# Reshaping a minibinder against a PadR family regulator

The binder covered a largely helical surface of a PadR family transcriptional regulator from Candidatus Edwardsbacteria, where tyrosines, prolines and a methionine lay beside a group of arginines.

Target sequence: MSPRSSDTERLHAPVGCDCHSRRIPRFVVPSLLLLLKVKPGYGYELMQRIDEMGLFNGPADPAAVYRTLRKLESNKLVQSAWDTQNKGPARRCYRITAAGQKSLKTWRSLIAERKKSLEQLLRMFDEG

Starting binder, 65 residues: GIRQWARDFMREFPDEPYGIVIALKYRARRLAASGSEEERRQAAELREVIRYYDRQLRREAEAAQ

Each round made one or two swaps in the baseline, the best design so far. All structures and binding changes came from a model's predictions, and none was measured.

## Round 1: Position 29

After lysine was put in place of the binder's Arg29, the predicted affinity was about the same. The arginine, on helix 2, had rested against the target's Pro59, whereas lysine found no lasting partner. That contact seemed dispensable, and the starting design remained the baseline.

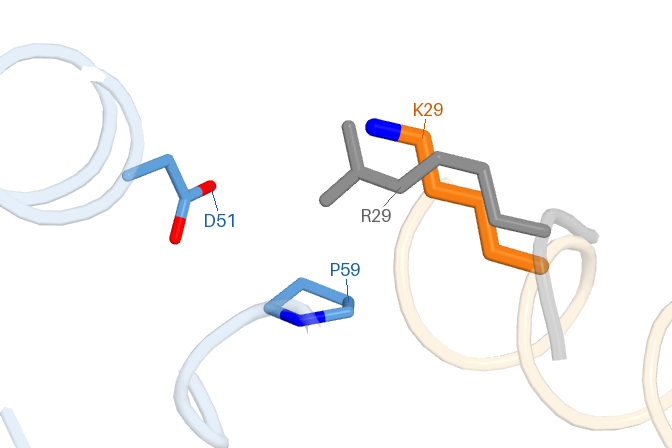
Lysine in place of Arg29 near the target's Asp51 and Pro59, with the old side chain gray, the new one orange and target residues blue. The close-ups each come from a single predicted structure, whose polar contacts are dashed; the text goes by what most predictions agree on, which may be fewer bonds.

## Round 2: Position 15

Tryptophan in place of the binder's Asp15 had little effect on predicted binding. This loop aspartate had formed salt bridges with the target's Arg70 and Arg92 and touched Trp82. Tryptophan lay against all three and hydrogen-bonded to Tyr94, perhaps compensating for the lost charge pairing. It was not kept.

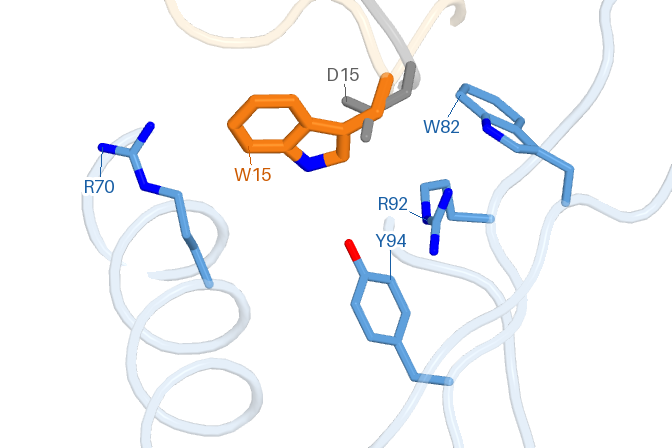
Tryptophan in place of Asp15, with the target's Arg70, Trp82, Arg92 and Tyr94.

## Round 3: Positions 12 and 18

When lysine in place of Glu12 and glutamate in place of Tyr18 entered the baseline, modelled binding declined. Glu12 had paired with the target's Arg67, and Tyr18 had leaned on its Tyr44 and Arg91. The variant could not be placed reliably, so its contacts offered no explanation, and it was dropped.

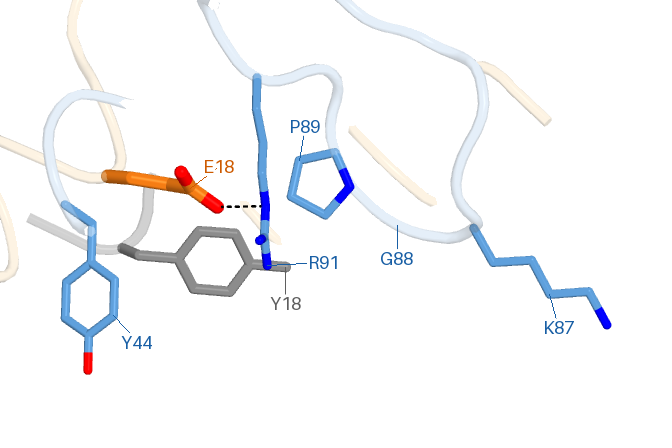
Glutamate in place of Tyr18, with the target's Tyr44, Pro89 and Arg91.

## Round 4: Positions 16 and 65

For predicted binding, phenylalanine in place of Glu16 with serine in place of Gln65 was detrimental. Glu16, in the binder's loop, had touched the target's Tyr66 and hydrogen-bonded to Tyr94, a bond phenylalanine's ring cannot make. Terminal Gln65 had only grazed the target's Lys87. The new pose was too uncertain to assign a cause, and neither swap was kept.

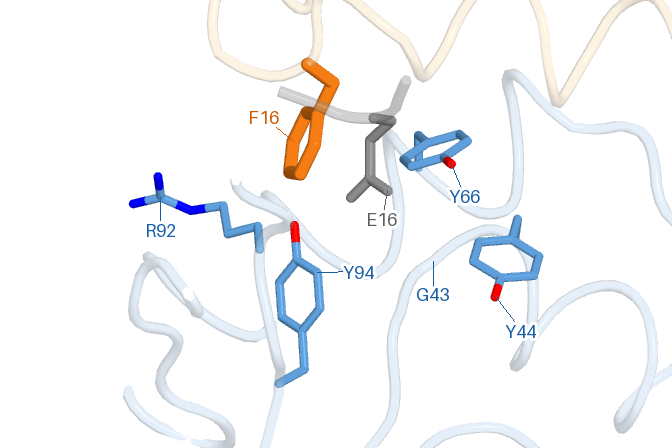
Phenylalanine in place of Glu16, with the target's Tyr66, Arg92 and Tyr94.

## Round 5: Positions 18 and 22

With tryptophan in place of Tyr18 and histidine in place of Ile22, the computed affinity was essentially unchanged. Both sat on helix 2. Tryptophan merely brushed the target's Tyr44 and Pro89. Histidine retained isoleucine's contact with Tyr44 but exchanged Met47 and Pro62 for the polar Gln48. The pair was tolerated but not adopted.

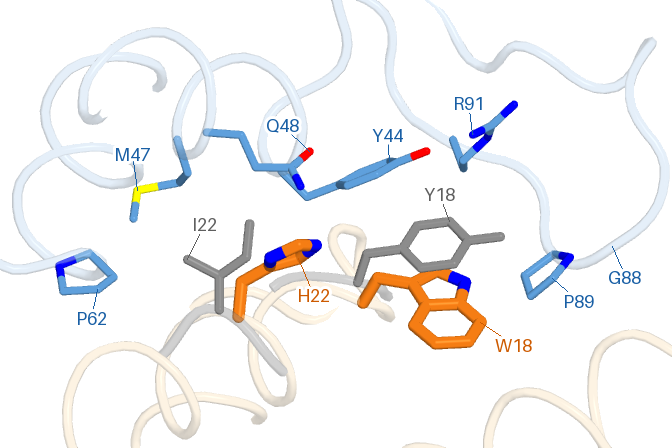
Tryptophan in place of Tyr18 and histidine in place of Ile22, with the target's Tyr44, Gln48 and Pro89.

## Round 6: Positions 16 and 18

Tyrosine in place of Glu16 together with phenylalanine in place of Tyr18 weakened predicted binding. No trustworthy pose emerged, and the pair was discarded. As in round 4, a ring had displaced the acid beside the target's Tyr66 and Tyr94. That hinted at a preference for glutamate, though a second swap clouded both results.

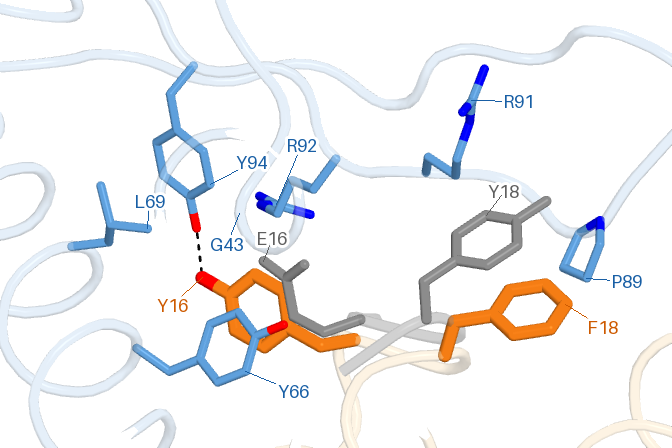
Tyrosine in place of Glu16 and phenylalanine in place of Tyr18, with the target's Tyr66, Arg91 and Tyr94.

## Round 7: Position 12

When lysine in place of Glu12 was introduced alone, modelled binding held steady. This helix 1 position lost its salt bridge to the target's Arg67 but kept a backbone hydrogen bond to Arg70. The baseline stayed, and round 3's decline now pointed toward glutamate at position 18, alone or in combination.

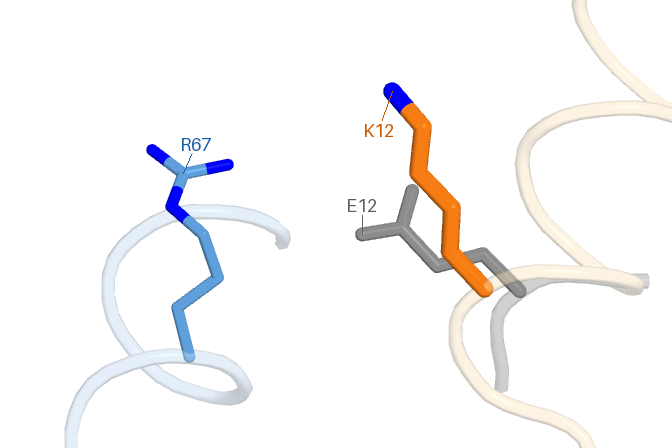
Lysine in place of Glu12, with the target's Arg67.

## Round 8: Positions 22 and 47

As far as predicted binding went, methionine in place of Ile22 with alanine in place of the binder's Arg47 was highly beneficial. Isoleucine had touched the target's Tyr44, Met47 and Pro62, while methionine touched only Tyr44. The binder's position 47, on helix 3, made no persistent contact before or after.

The whole binder shifted. Its Trp5 and Phe9 gained the target's Pro62, while its Ala23 left that proline and its Tyr26 left Pro59. Flexible, unbranched methionine may have allowed a better seating, but neither swap was tested alone. Both entered the new baseline.

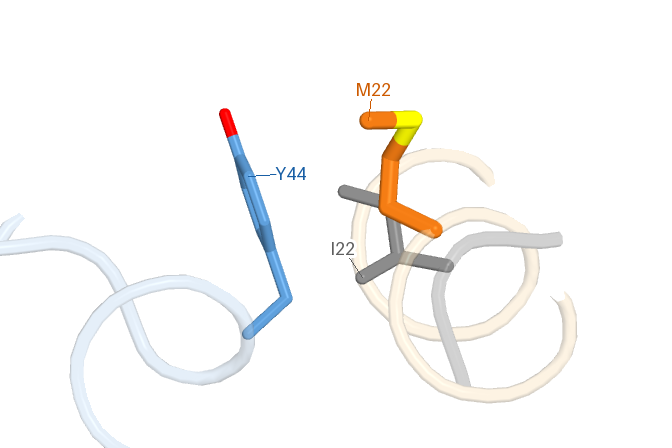
Methionine in place of Ile22 beside the target's Tyr44, with the old binder laid onto the new pose.

## Round 9: Position 13

With tyrosine in place of Phe13, the predicted affinity was far lower. This binder loop residue had nestled against the target's Tyr66, Arg67 and Arg70. The variant had no dependable pose, but the added hydroxyl may have lacked room or a hydrogen-bonding partner. Phenylalanine stayed.

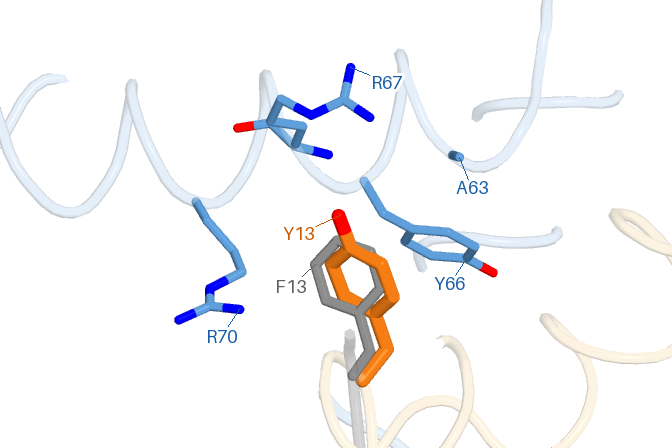
Tyrosine in place of Phe13, with the target's Ala63, Tyr66, Arg67 and Arg70.

## Round 10: Position 9

Tyrosine in place of Phe9 sharply weakened modelled binding. From helix 1, phenylalanine had covered the target's Pro62, Ala63 and Tyr66. The variant's placement was uncertain, though this largely nonpolar patch plausibly suited a plain ring better. The swap was rejected.

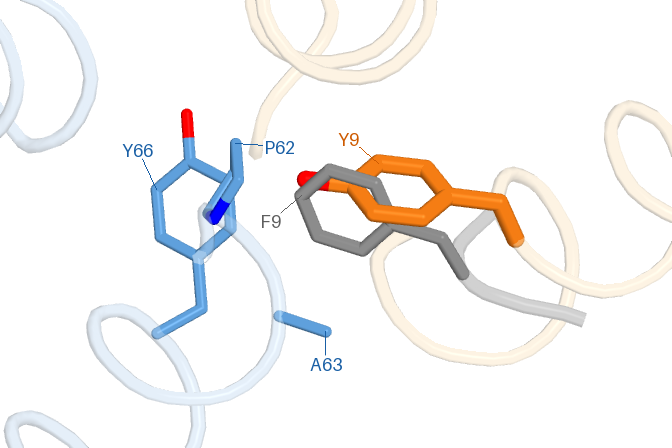
Tyrosine in place of Phe9, with the target's Pro62, Ala63 and Tyr66.

## Round 11: Position 26

When threonine was introduced in place of Tyr26, predicted binding fell steeply. In the baseline's shifted pose, this helix 2 tyrosine had lain along the target's Met47, Gln48 and Asp51, hydrogen-bonding to the last. Threonine touched Pro62 instead, and the binder's Trp5 and Ile20 lost contacts. It was probably too short to do tyrosine's job, and was not kept.

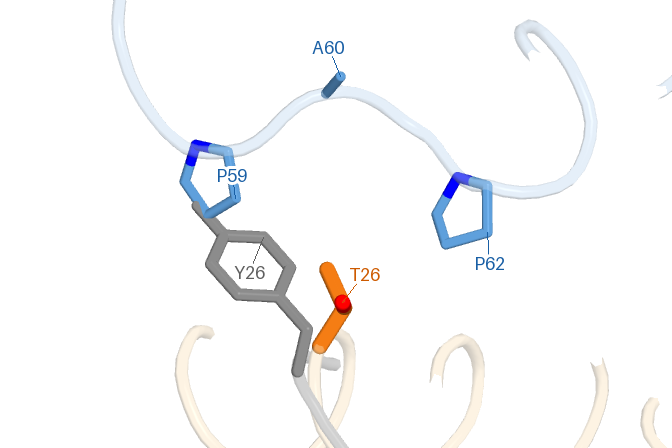
Threonine in place of Tyr26 near the target's Pro59, Ala60 and Pro62, with the old binder laid onto the new pose.

## Round 12: Positions 23 and 30

In terms of computed binding, valine in place of Ala23 with alanine in place of Arg30 was detrimental. On helix 2, valine added the target's Tyr44, Pro62 and Tyr66 to alanine's contact with Met47, but the binder's Gly19 lost its backbone hydrogen bond to Tyr66. Removing Arg30 also erased a salt bridge to the target's Asp51. Either loss could have mattered, and the baseline stood.

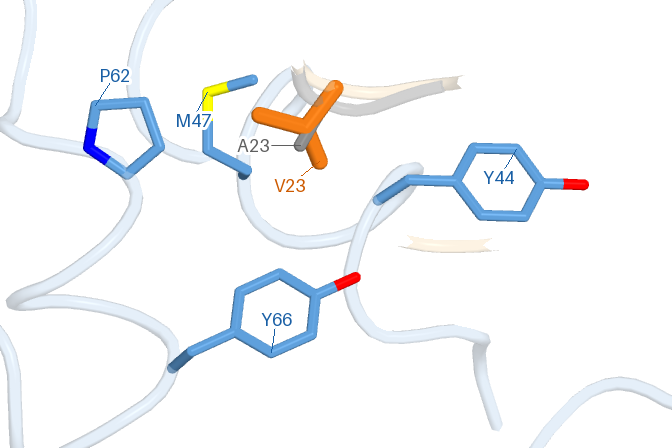
Valine in place of Ala23, with the target's Tyr44, Met47, Pro62 and Tyr66.

## Round 13: Position 27

After tyrosine was put in place of Arg27, the predicted affinity was higher. From helix 2, arginine had touched the target's Pro62, while tyrosine reached Pro59 as well. Aromatic faces stack well against proline rings, which probably explained the gain. This design became the baseline.

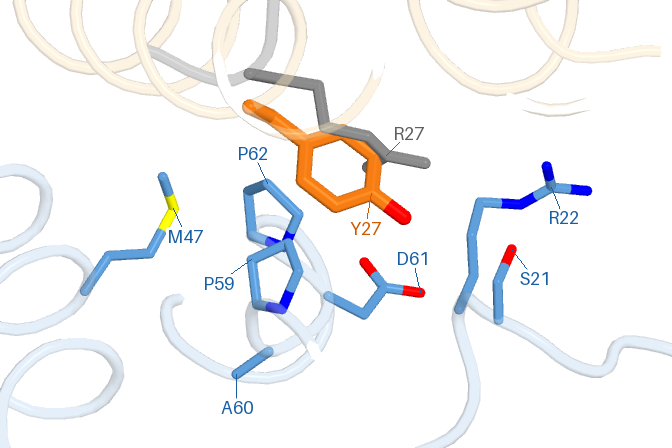
Tyrosine in place of Arg27, with the target's Pro59, Ala60, Asp61 and Pro62.

## Round 14: Positions 23 and 27

Valine in place of Ala23 combined with arginine in place of Tyr27 greatly weakened predicted binding. The restored arginine only skimmed the target's Pro62, undoing the previous gain. Valine again touched more of the target while the bond from the binder's Gly19 to the target's Tyr66 vanished, suggesting that its bulk wedged the surfaces apart. Neither swap was kept.

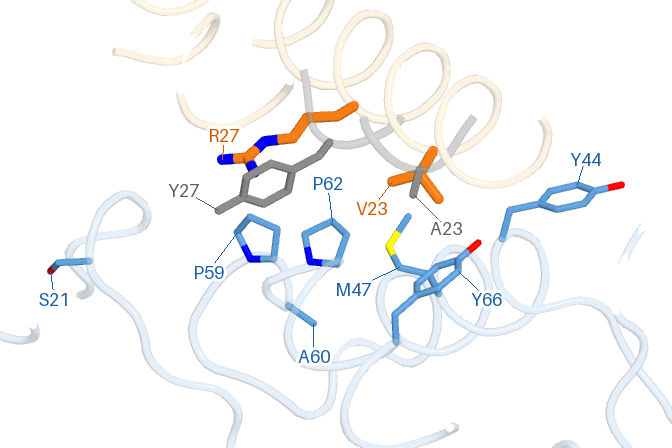
Valine in place of Ala23 and arginine in place of Tyr27, with the target's Tyr44, Pro59, Pro62 and Tyr66.

## Round 15: Positions 19 and 26

When aspartate in place of Gly19 and leucine in place of Tyr26 were introduced, modelled binding declined. Aspartate gained a salt bridge to the target's Arg91 and a hydrogen bond to the Arg92 backbone, but lacked glycine's bond to Tyr66. Leucine kept the target's Met47 and reached Tyr44, but could not hydrogen-bond to Asp51. The gains apparently fell short of the losses, and the pair was dropped.

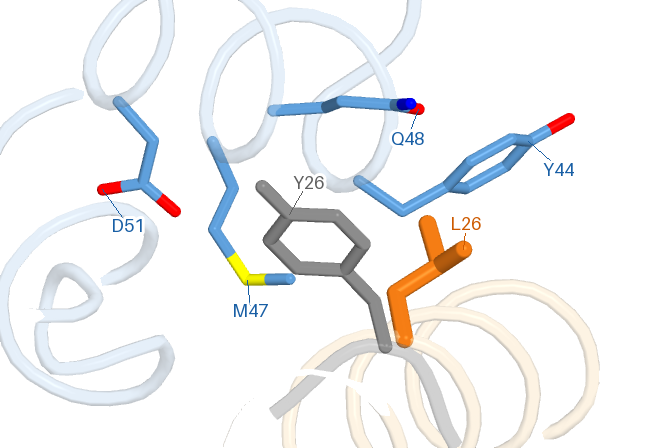
Leucine in place of Tyr26, with the target's Tyr44, Met47, Gln48 and Asp51.

## Round 16: Positions 13 and 30

For predicted binding, alanine in place of Phe13 with serine in place of Arg30 was severely detrimental. Alanine gave up the target's Tyr66 and Arg67 and scarcely reached Arg70. Serine stayed against the target's Pro59 but lost the salt bridge to Asp51. The cost could not be divided between them, and both original residues stayed.

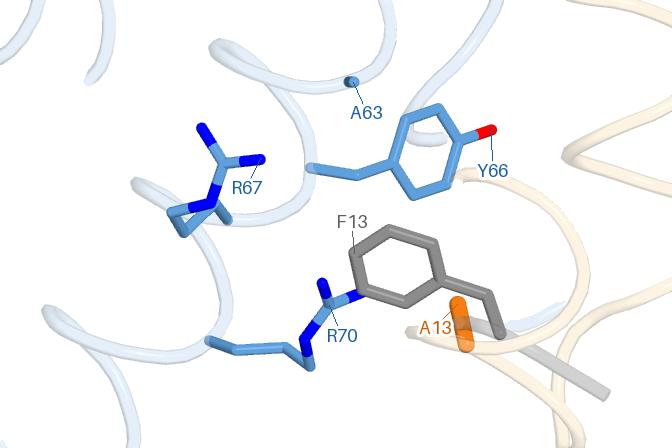
Alanine in place of Phe13, with the target's Ala63, Tyr66, Arg67 and Arg70.

## Round 17: Positions 9 and 18

With tyrosine in place of Phe9 and threonine in place of Tyr18, the expected affinity was much lower. The new tyrosine kept phenylalanine's contacts and even hydrogen-bonded to the backbone of the target's Pro62. Threonine retained the target's Pro89 but lost Arg91. The contacts hardly explained so large a drop, but round 10 suggested that position 9 could account for it. The pair was rejected.

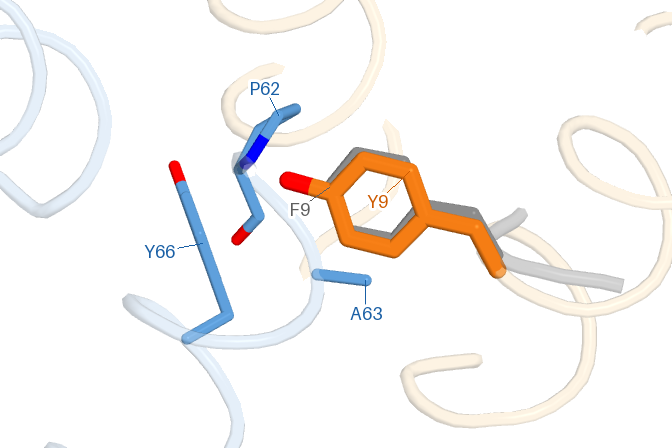
Tyrosine in place of Phe9, with the target's Pro62, Ala63 and Tyr66.

## Round 18: Positions 23 and 42

Methionine in place of Ala23 along with glutamate in place of Gln42 greatly weakened computed binding. Position 42, on helix 3, had no stable target contact either way. Methionine extended beyond the target's Tyr44 and Met47 to Gly43, Pro62, Val65 and Tyr66. As with valine, the binder's Gly19 lost its hydrogen bond, making crowding the likelier cause. The baseline was retained.

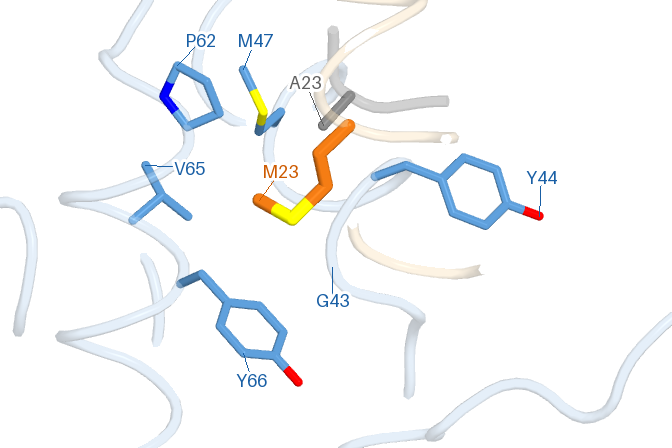
Methionine in place of Ala23, with the target's Gly43, Tyr44, Met47, Pro62, Val65 and Tyr66.

## Round 19: Position 15

When valine was introduced in place of Asp15, predicted binding declined. Valine still touched the target's Trp82, but the salt bridges to Arg70 and Arg92 disappeared, as did those from the binder's neighboring Glu16. Unlike tryptophan in round 2, valine was probably too small to compensate by lying against the arginines. Aspartate stayed.

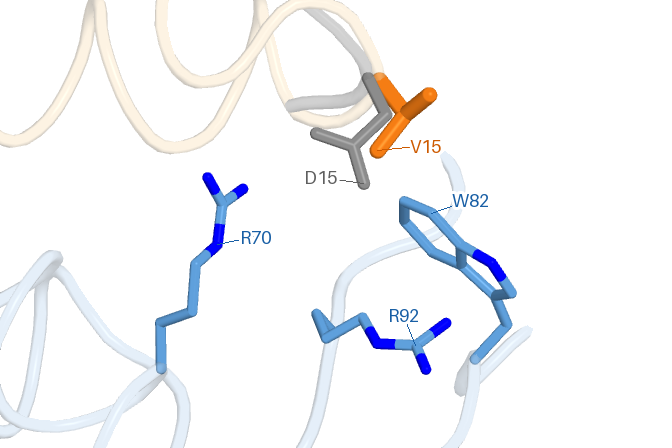
Valine in place of Asp15, with the target's Arg70, Trp82 and Arg92.

## What the predictions favored

The best design came from round 13 and carried methionine in place of Ile22, tyrosine in place of Arg27 and alanine in place of Arg47. Its interface was modelled with confidence, and its predicted binding far exceeded that of the start.

Final binder: GIRQWARDFMREFPDEPYGIVMALKYYARRLAASGSEEERRQAAELAEVIRYYDRQLRREAEAAQ

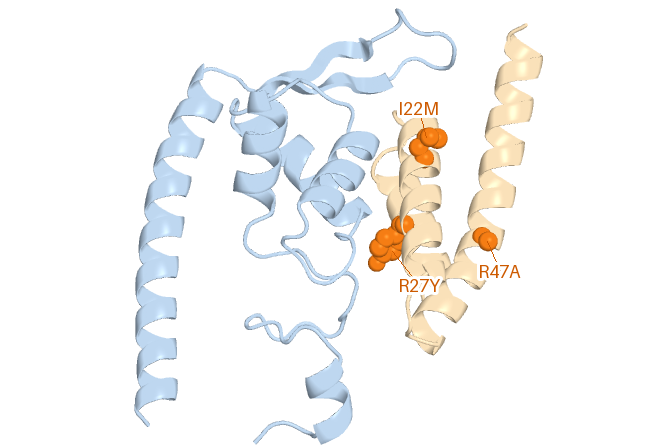
The whole final complex, with the target pale blue, the binder pale orange and side chains that differ from the start as orange spheres.

The predictions favored rings over the target's exposed patch from Pro59 to Arg70. The binder's Phe9 and Phe13 flanked the target's Tyr66, its Trp5 covered Pro62 and Ala63, and its Tyr27 spanned Pro59 and Pro62. Further along this surface, the binder's Met22 met the target's Tyr44, and its Tyr26 supplied both a ring for Met47 and a hydroxyl for Asp51.

Opposite charges bordered this core. The binder's Asp15 and Glu16 faced the target's Arg70 and Arg92, and its Arg30 faced Asp51, although positions 16 and 30 were never changed alone. In the starting design, positions 12 and 29 were forgiving, and position 15 accepted tryptophan.

The models argued against adding a hydroxyl at binder positions 9 or 13, shortening Tyr26, or putting a small nonpolar residue at 15. More tentatively, since the evidence came from paired swaps, they favored an aromatic residue at 18 and small residues at 19 and 23, where extra bulk added contacts but repeatedly came with the loss of the backbone hydrogen bond to the target's Tyr66.